Side-chain replacements in a minibinder against a bacterial DUF3990 protein

The target is a bacterial DUF3990 domain-containing protein.

Target sequence: MGKITLYHGTPNKVVTPTYGLGDLKDVVENQGKLFDFVAQTYPDKDTKDFIQTYMLSKTRKSIDEAKAYVNTMDARALWDYFIETENYVLKSGKAMKGFMPDWLGEFYAYYQWYFNMPSAEVVKKVPIDFLMKAYYGLHDLDLDLAVKKVGETE

Starting binder sequence: MEELRRLFEEVERLAPRSPRAEEEAPRVAKKRRALRALEAGGAPPLAVRITRHMLRRRLRVVAFRLQ

Modelled complex:
């Protein structure tokens, strides 16, 4: 295993508790893996619809709130949990290609943590269509820089 | 939950003798927090079932790595 880049950042003043810095890397990576899993597994299904629905979901809210029992779920377990508890059915459409779904998962989770903002609010403040366009200019930045750049222009 | 308790006991027994104990300690602590959350109640039933399964699998990996 190569060196793991430590995500660095100082969250804004905390109003509502979320998971701590010690969990940040694991949560961010797991959200990226979840989005990538869905895109790779279902190439004829709409990944964008999944992401938008998931960011508004009770499942994602549980992660935002640091519920320890969801924190042990890997990407596949989170997917199984999400579809069962939310009765989500993938829509026919176009899967995201390449590394974009992984990047979006990581970006949204880091943004949520850094700004201490519920994911349902994050996805409204930073729409997925905007991020999909911005991806080509942002994906080469360290994640913390990409999040700060977007959040400072909001 | 008897199997999870035994797995934690096994990990606790192996850790003092293992050169990997320091590396595994934060992983074990995270899993212990999850077990405490299950024991406290209030988790949705599906979350309980999935989390027990994930804890079992991951603790077995930790025990293997500590050997």
């Amino acid at each position: 295993m190569g060196k793991i880049t430590l995500y660095h950042g100082t969250p804004n003043k905390v109003v509502t508790p979320t998971y701590g810095l010690g969990d940040l890397k694991d949560v961010v990576e797991n959200q990226g893996k979840l989005f990538d899993f869905v895109a790779q597994t279902y190439p004829d299904k709409d990944t964008k619809d999944f992401i938008q629905t998931y960011m508004l979901s009770k499942t994602r809210k549980s992660i935002d709130e640091a519920k320890a029992y969801v924190n042990t779920m890997d990407a596949r377990a989170l997917w199984d949990y999400f579809i069962e508890t939310e009765n989500y059915v993938l829509k026919s459409g176009k899967a995201m290609k390449g590394f974009m779904p992984d990047w979006l998962g990581e970006f949204y989770a880091y943004y949520q943590w850094y700004f201490n903002m519920p994911s349902a609010e994050v996805v409204k403040k930073v729409p997925i269509d905007f991020l999909m366009k911005a991806y080509y200019g942002l994906h080469d930045l360290d994640l913390d820089l990409a999040v700060k750049k977007v959040g400072e222009t909001e | 939950m008897e199997e999870l308790r035994r797995l934690f006991e096994e990990v606790e027994r192996l850790a003092p003798r293992s050169p990997r104990a320091e590396e595994e300690a934060p992983r074990v602590a995270k899993k212990r927090r999850a077990l405490r959350a299950l024991e406290a109640g209030g988790a949705p039933p599906l979350a309980v079932r999935i989390t027990r399964h994930m804890l079992r699998r991951r603790l077995r990996v930790v025990a293997f790595r500590l050997q």

All structures and changes in binding described here are computed predictions, and none is confirmed by measurement.

Variant 1. The binder takes Ala37 to Gly in helix 2 and Ala47 to Thr in helix 3. Neither alanine has assignable contacts, because the starting design cannot be placed reliably on the target. Versus the running best, the starting design, this pair is predicted to bind worse. The placement remains uncertain, so contacts offer no explanation.

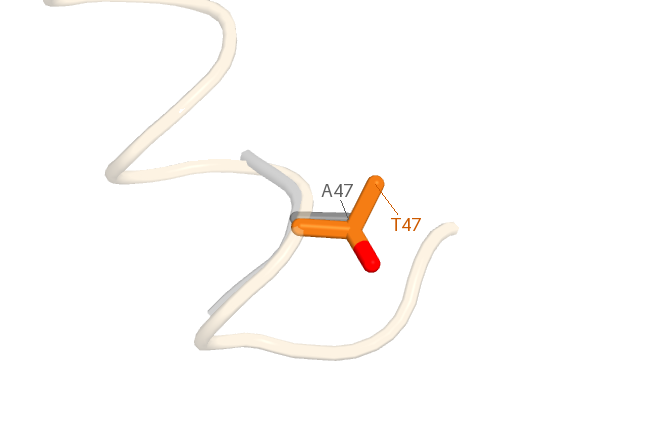
Binder Ala47 to Thr, with the old side chain gray and the new one orange; target residues, blue in the close-ups, are too distant to appear here. In every panel, a dashed line is a polar contact in that particular model; the description keeps to bonds found in a majority of the models.

Variant 2. Thr51 to Phe and Met54 to Thr both alter binder helix 3, at positions with no defined partners in the starting design. Predicted binding to the target, given these replacements, drops. Again no dependable binding mode emerges to show why.

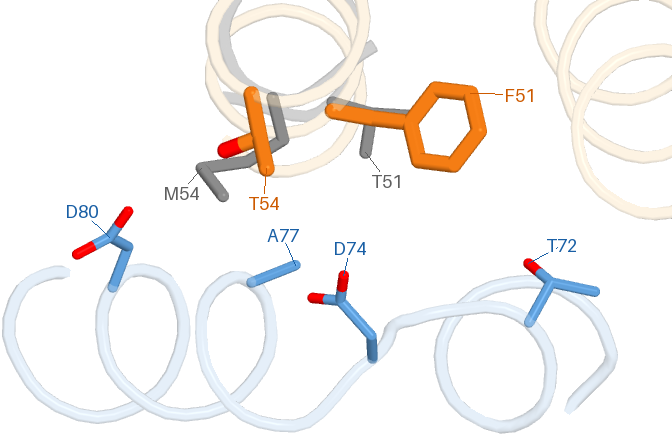
Binder Met54 to Thr and Thr51 to Phe, with target Thr72, Asp74, Ala77 and Asp80.

Variant 3. Pro44 to Trp in a binder loop accompanies Leu46 to Phe and Arg58 to Asn in helix 3; what the original residues touch is unknown. Introducing these replacements is expected to lower binding. The complex remains poorly defined, leaving the cause open, and the starting design stays the running best.

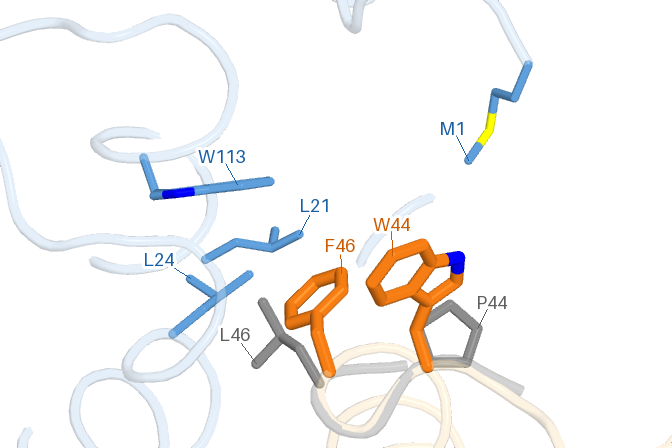
Binder Leu46 to Phe and Pro44 to Trp, with target Met1, Leu21, Leu24 and Trp113.

Variant 4. Binder helix 3 receives Leu46 to Pro, Thr51 to Val and His53 to Arg, all at positions without established contacts. Versus the running best, this combination is predicted to bind far better, and it is carried forward. The binder now docks convincingly: Pro46 rests against target Thr85, Val51 meets target Met73, and Arg53 forms salt bridges with target Asp80 and Glu84. Proline is well tolerated at the start of a helix, valine offers methionine a methyl in place of a hydroxyl, and arginine brings reach and positive charge to an acidic patch. Each plausibly helps, but their shares cannot be separated.

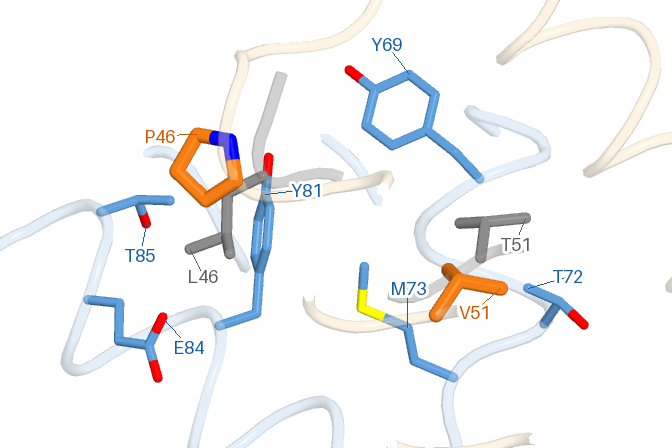
Binder Leu46 to Pro and Thr51 to Val, with target Tyr69, Met73, Tyr81 and Thr85.

Variant 5. The binder replacements are Lys30 to Ile and Ala34 to Lys in helix 2, with Arg49 to Ala in helix 3. Lys30 pairs with target Asp26 and lies against target Asn71 and Thr72, Ala34 touches that same threonine, and Arg49 pairs with target Glu84. Modelled binding, given these changes, rises, making this the running best. Ile30 and Ala49 have no lasting contacts, while Lys34 lies against target Thr72 and hydrogen-bonds to its backbone. Elsewhere, binder Arg58 gains packing and a salt bridge with target Asp74, while binder Leu38 and Met54 release target Tyr69 and Thr72, respectively. Helix 3 may be seated better, though these mixed changes do not clearly explain the gain.

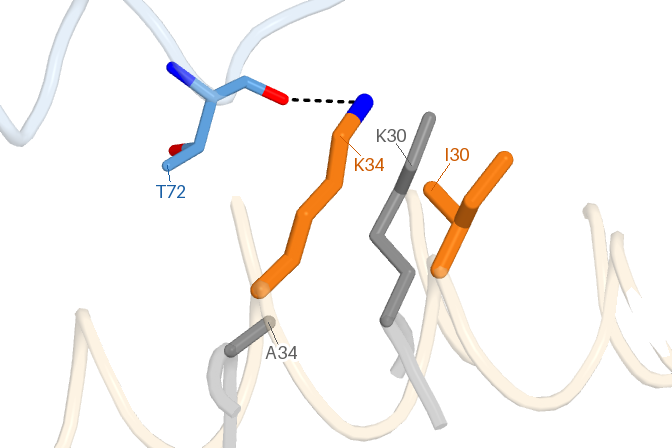
Binder Ala34 to Lys and Lys30 to Ile, with target Thr72.

Variant 6. Arg27 to Tyr in binder helix 2 joins Lys34 to Ala and Val51 to Ile. Arg27 has no regular partner, Lys34 holds target Thr72, and Val51 meets target Met73. Introducing these replacements is predicted to lower binding sharply. Tyr27 stays free, Ala34 only grazes the threonine, and Ile51 still reaches the methionine, but the binder shifts and its Arg58 loses target Asp74. Isoleucine's extra bulk may disturb a close fit.

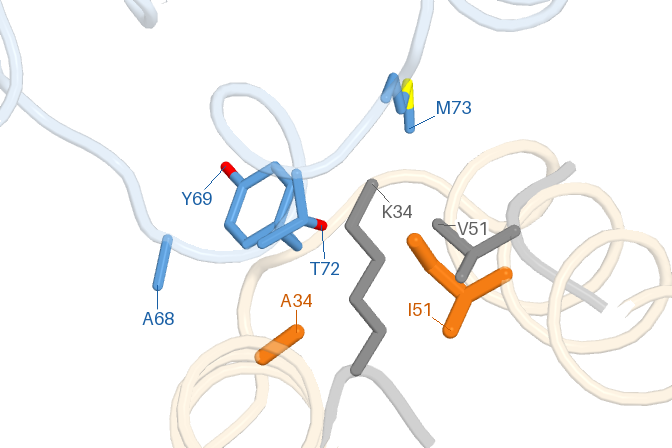
Binder Val51 to Ile and Lys34 to Ala, with target Ala68, Tyr69, Thr72 and Met73.

Variant 7. Binder helix 3 takes Val51 to Leu, Arg57 to Gln and Arg58 to Met. The valine touches target Met73, both arginines pair with target Asp74, and Arg57 also lies against the like-charged target Arg76. Versus the running best, this set is predicted to bind far worse. No reliable docking remains. Removing both positive partners of the aspartate is a likely cause, although leucine's different shape may contribute.

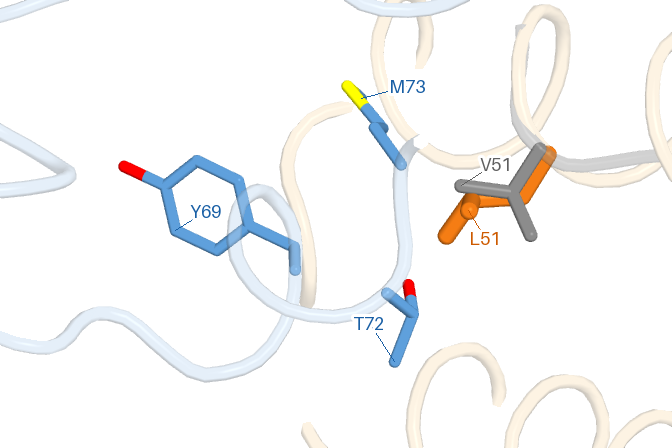
Binder Val51 to Leu, with target Tyr69, Thr72 and Met73.

Variant 8. Here the binder carries Val51 to Ser, Met54 to Gly and Arg58 to Tyr. Val51 contacts target Met73, Met54 spans target Met73, Asp74 and Ala77, and Arg58 pairs with that aspartate. Computed binding, given these replacements, drops steeply, and the binder's position becomes uncertain. Serine and glycine probably strip away nonpolar packing, glycine may loosen the helix, and tyrosine cannot supply arginine's charge.

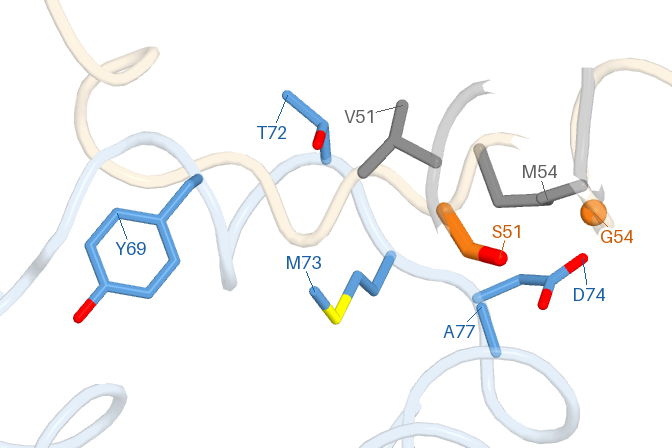
Binder Met54 to Gly and Val51 to Ser, with target Tyr69, Thr72, Met73, Asp74 and Ala77.

Variant 9. Lys34 to Arg, Val51 to Met and Arg57 to Lys alter binder residues that engage target Thr72, Met73 and Asp74, respectively. Introducing them is expected to lower binding greatly. The model no longer settles on a binding mode. Since each replacement preserves charge or nonpolar character, side-chain size and geometry seem to matter at one or more of these sites.

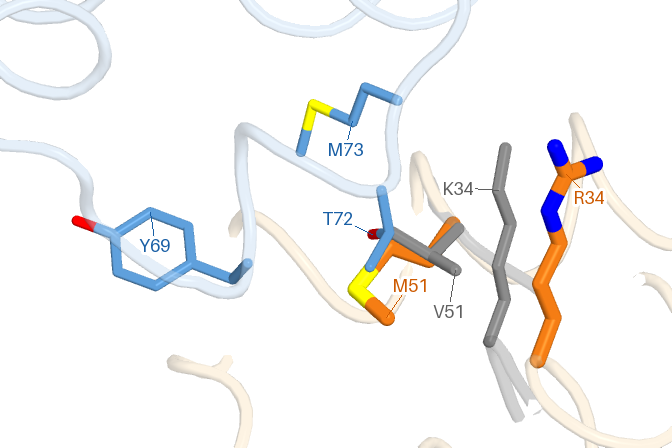
Binder Lys34 to Arg and Val51 to Met, with target Tyr69, Thr72 and Met73.

Variant 10. Ala43 to Leu in the binder loop comes with Arg53 to Gln and Arg57 to His. The alanine sits against target Tyr69, while the arginines pair with target Glu84 and Asp74, respectively. Versus the running best, this variant is modelled to bind much worse, and it cannot be placed with confidence. Glutamine and a mostly neutral histidine are unlikely to sustain the salt bridges, and leucine may crowd the tyrosine.

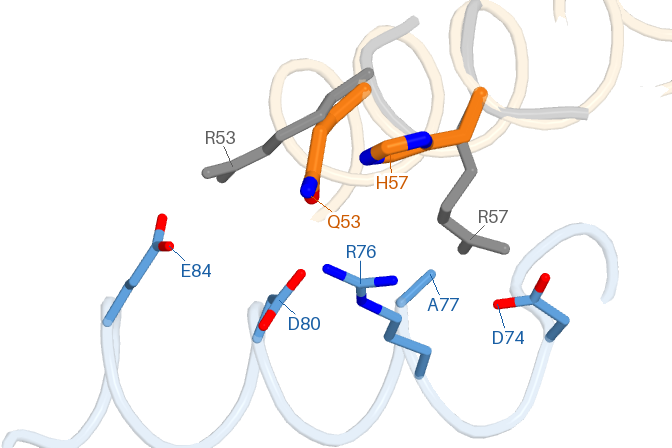
Binder Arg57 to His and Arg53 to Gln, with target Asp74, Arg76, Asp80 and Glu84.

Variant 11. The binder takes Lys34 to Ala and Met54 to Arg. The lysine hydrogen-bonds to target Thr72, and the methionine covers target Met73, Asp74 and Ala77. Predicted binding, given this pair, falls a long way, with no trustworthy complex to inspect. Despite the nearby acids, arginine may be a poor substitute where methionine covers nonpolar side chains, though its effect is not isolated.

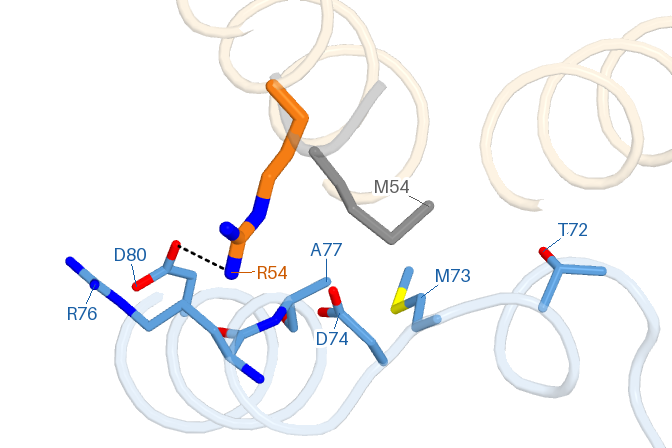
Binder Met54 to Arg, with target Met73, Asp74, Arg76, Ala77 and Asp80.

Variant 12. Ala25 to Arg in binder helix 2 accompanies Lys34 to Ala and Arg53 to His. Ala25 has no persistent contact, Lys34 engages target Thr72, and Arg53 pairs with target Glu84. Introducing these replacements is predicted to lower binding substantially. Ala34 touches target Ala68 and Thr72, but neither Arg25 nor His53 finds a stable partner. Binder Ile30 gains target Asn71 and Thr72, and binder Arg33 pairs with target Asp23, while binder Ala47 and Arg58 lose target Tyr81 and Asp74, respectively. New contacts on helix 2 apparently cannot repay the losses on helix 3.

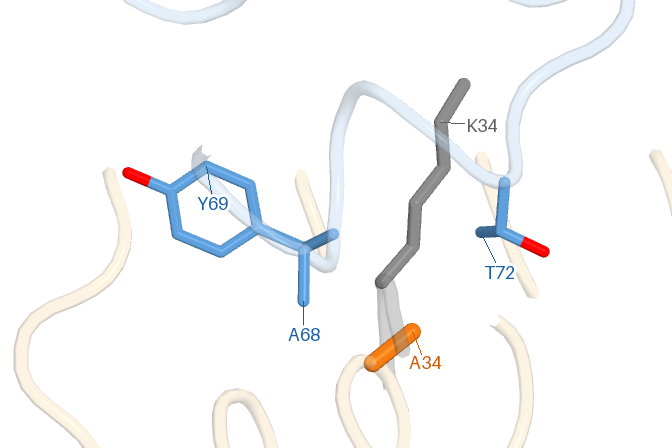
Binder Lys34 to Ala, with target Ala68, Tyr69 and Thr72.

Variant 13. Binder helix 3 receives Ala47 to Asp, Arg53 to Leu and Arg58 to Ile. The alanine nestles against target Tyr69 and Tyr81, and the arginines pair with target Glu84 and Asp74, respectively. Versus the running best, this set is expected to bind far worse. The docking becomes unreliable, plausibly because a carboxylate now faces aromatic rings while the target's acids lose positive partners.

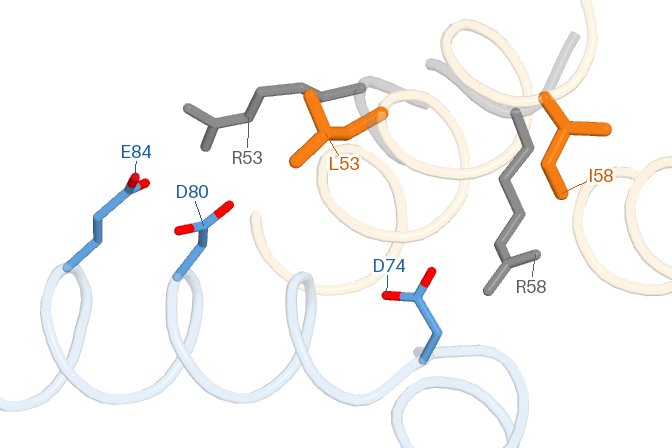
Binder Arg53 to Leu and Arg58 to Ile, with target Asp74, Asp80 and Glu84.

Variant 14. Ile30 to Lys and Lys34 to Ala restore the starting residues of binder helix 2. Ile30 has no lasting partner, while Lys34 hydrogen-bonds to the backbone of target Thr72. Computed binding, given this pair, rises, and the variant becomes the running best. Lys30 only brushes target Asp26 and Ala34 rests on target Thr72, so the contacts do not readily explain the gain. The design now differs from variant 4 only by Arg49 to Ala, which isolates that replacement as favorable in the predictions.

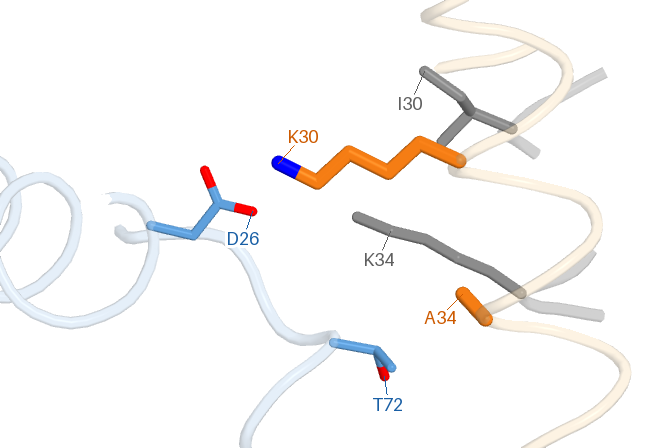
Binder Lys34 to Ala and Ile30 to Lys, with target Asp26 and Thr72.

Variant 15. The binder replacements are Ala47 to Glu, Arg53 to Asn and Arg58 to Glu. Ala47 touches target Tyr69 and Tyr81, Arg53 bridges target Asp80 and Glu84, and Arg58 pairs with target Asp74. Introducing these changes is predicted to lower binding severely, and no clear binding mode survives. The likely trouble is that salt bridges disappear while new negative charges face an already acidic surface.

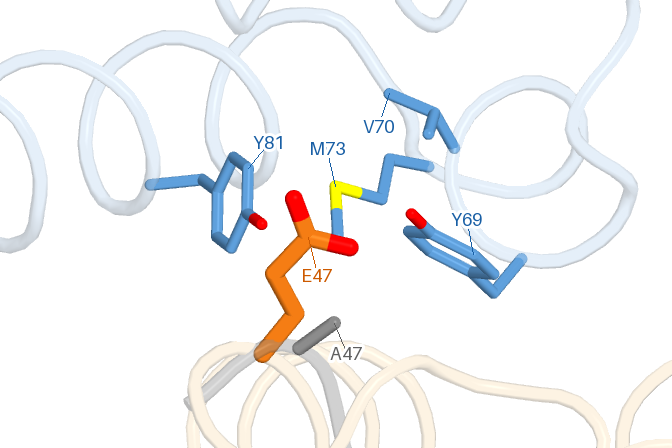
Binder Ala47 to Glu, with target Tyr69, Val70, Met73 and Tyr81.

Variant 16. The binder takes Ala37 to Arg, Val51 to Ala and Arg58 to Ala. Ala37 skims target Ala68 and Thr72, Val51 meets target Met73, and Arg58 pairs with target Asp74. Modelled binding, given these replacements, drops sharply, and the placement is again uncertain. The new alanines probably give up packing and a salt bridge, while Arg37 may be too large for its site.

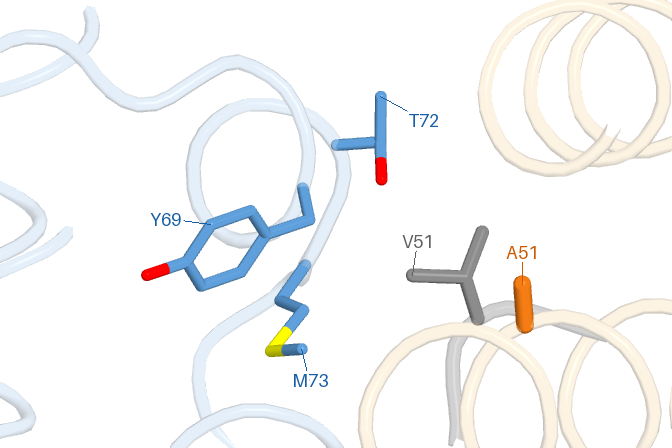
Binder Val51 to Ala, with target Tyr69, Thr72 and Met73.

The best design overall is variant 14, which carries Leu46 to Pro, Arg49 to Ala, Thr51 to Val and His53 to Arg. It has a confidently modelled interface and is predicted to bind far better than the starting design.

Final binder sequence: MEELRRLFEEVERLAPRSPRAEEEAPRVAKKRRALRALEAGGAPPPAVAIVRRMLRRRLRVVAFRLQ

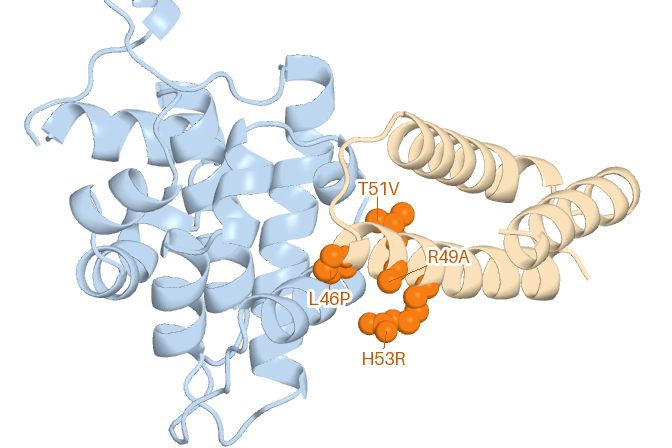
The whole final complex, with the target pale blue, the binder pale orange and the side chains that differ from the start as orange spheres.

For this target, the predictions favor a binder whose helix 3 combines close nonpolar packing with positive charge. Compact binder residues cover the aromatic end of the site: Ala43 and Pro44 meet target Tyr69, Ala47 meets target Tyr69 and Tyr81, and Pro46 meets target Thr85. In the middle, binder Ile50, which is never varied, lies across target Met73, Ala77, Asp80 and Tyr81. Binder Val51 touches target Met73, and binder Met54 spans target Thr72 through Asp74 and Ala77. On helix 2, Ala34 appears sufficient against target Thr72.

The favored charges are binder Arg53, facing target Asp80 and Glu84, and binder Arg57 and Arg58, facing target Asp74. Their placement seems to matter, since alanine is preferred to arginine at binder position 49. The predictions argue against replacing those three arginines, putting acids at binder positions 47 or 58, exchanging Met54 for glycine or arginine, or making Val51 larger or smaller. These cautions come from combined replacements, so the cost of each alone remains an inference.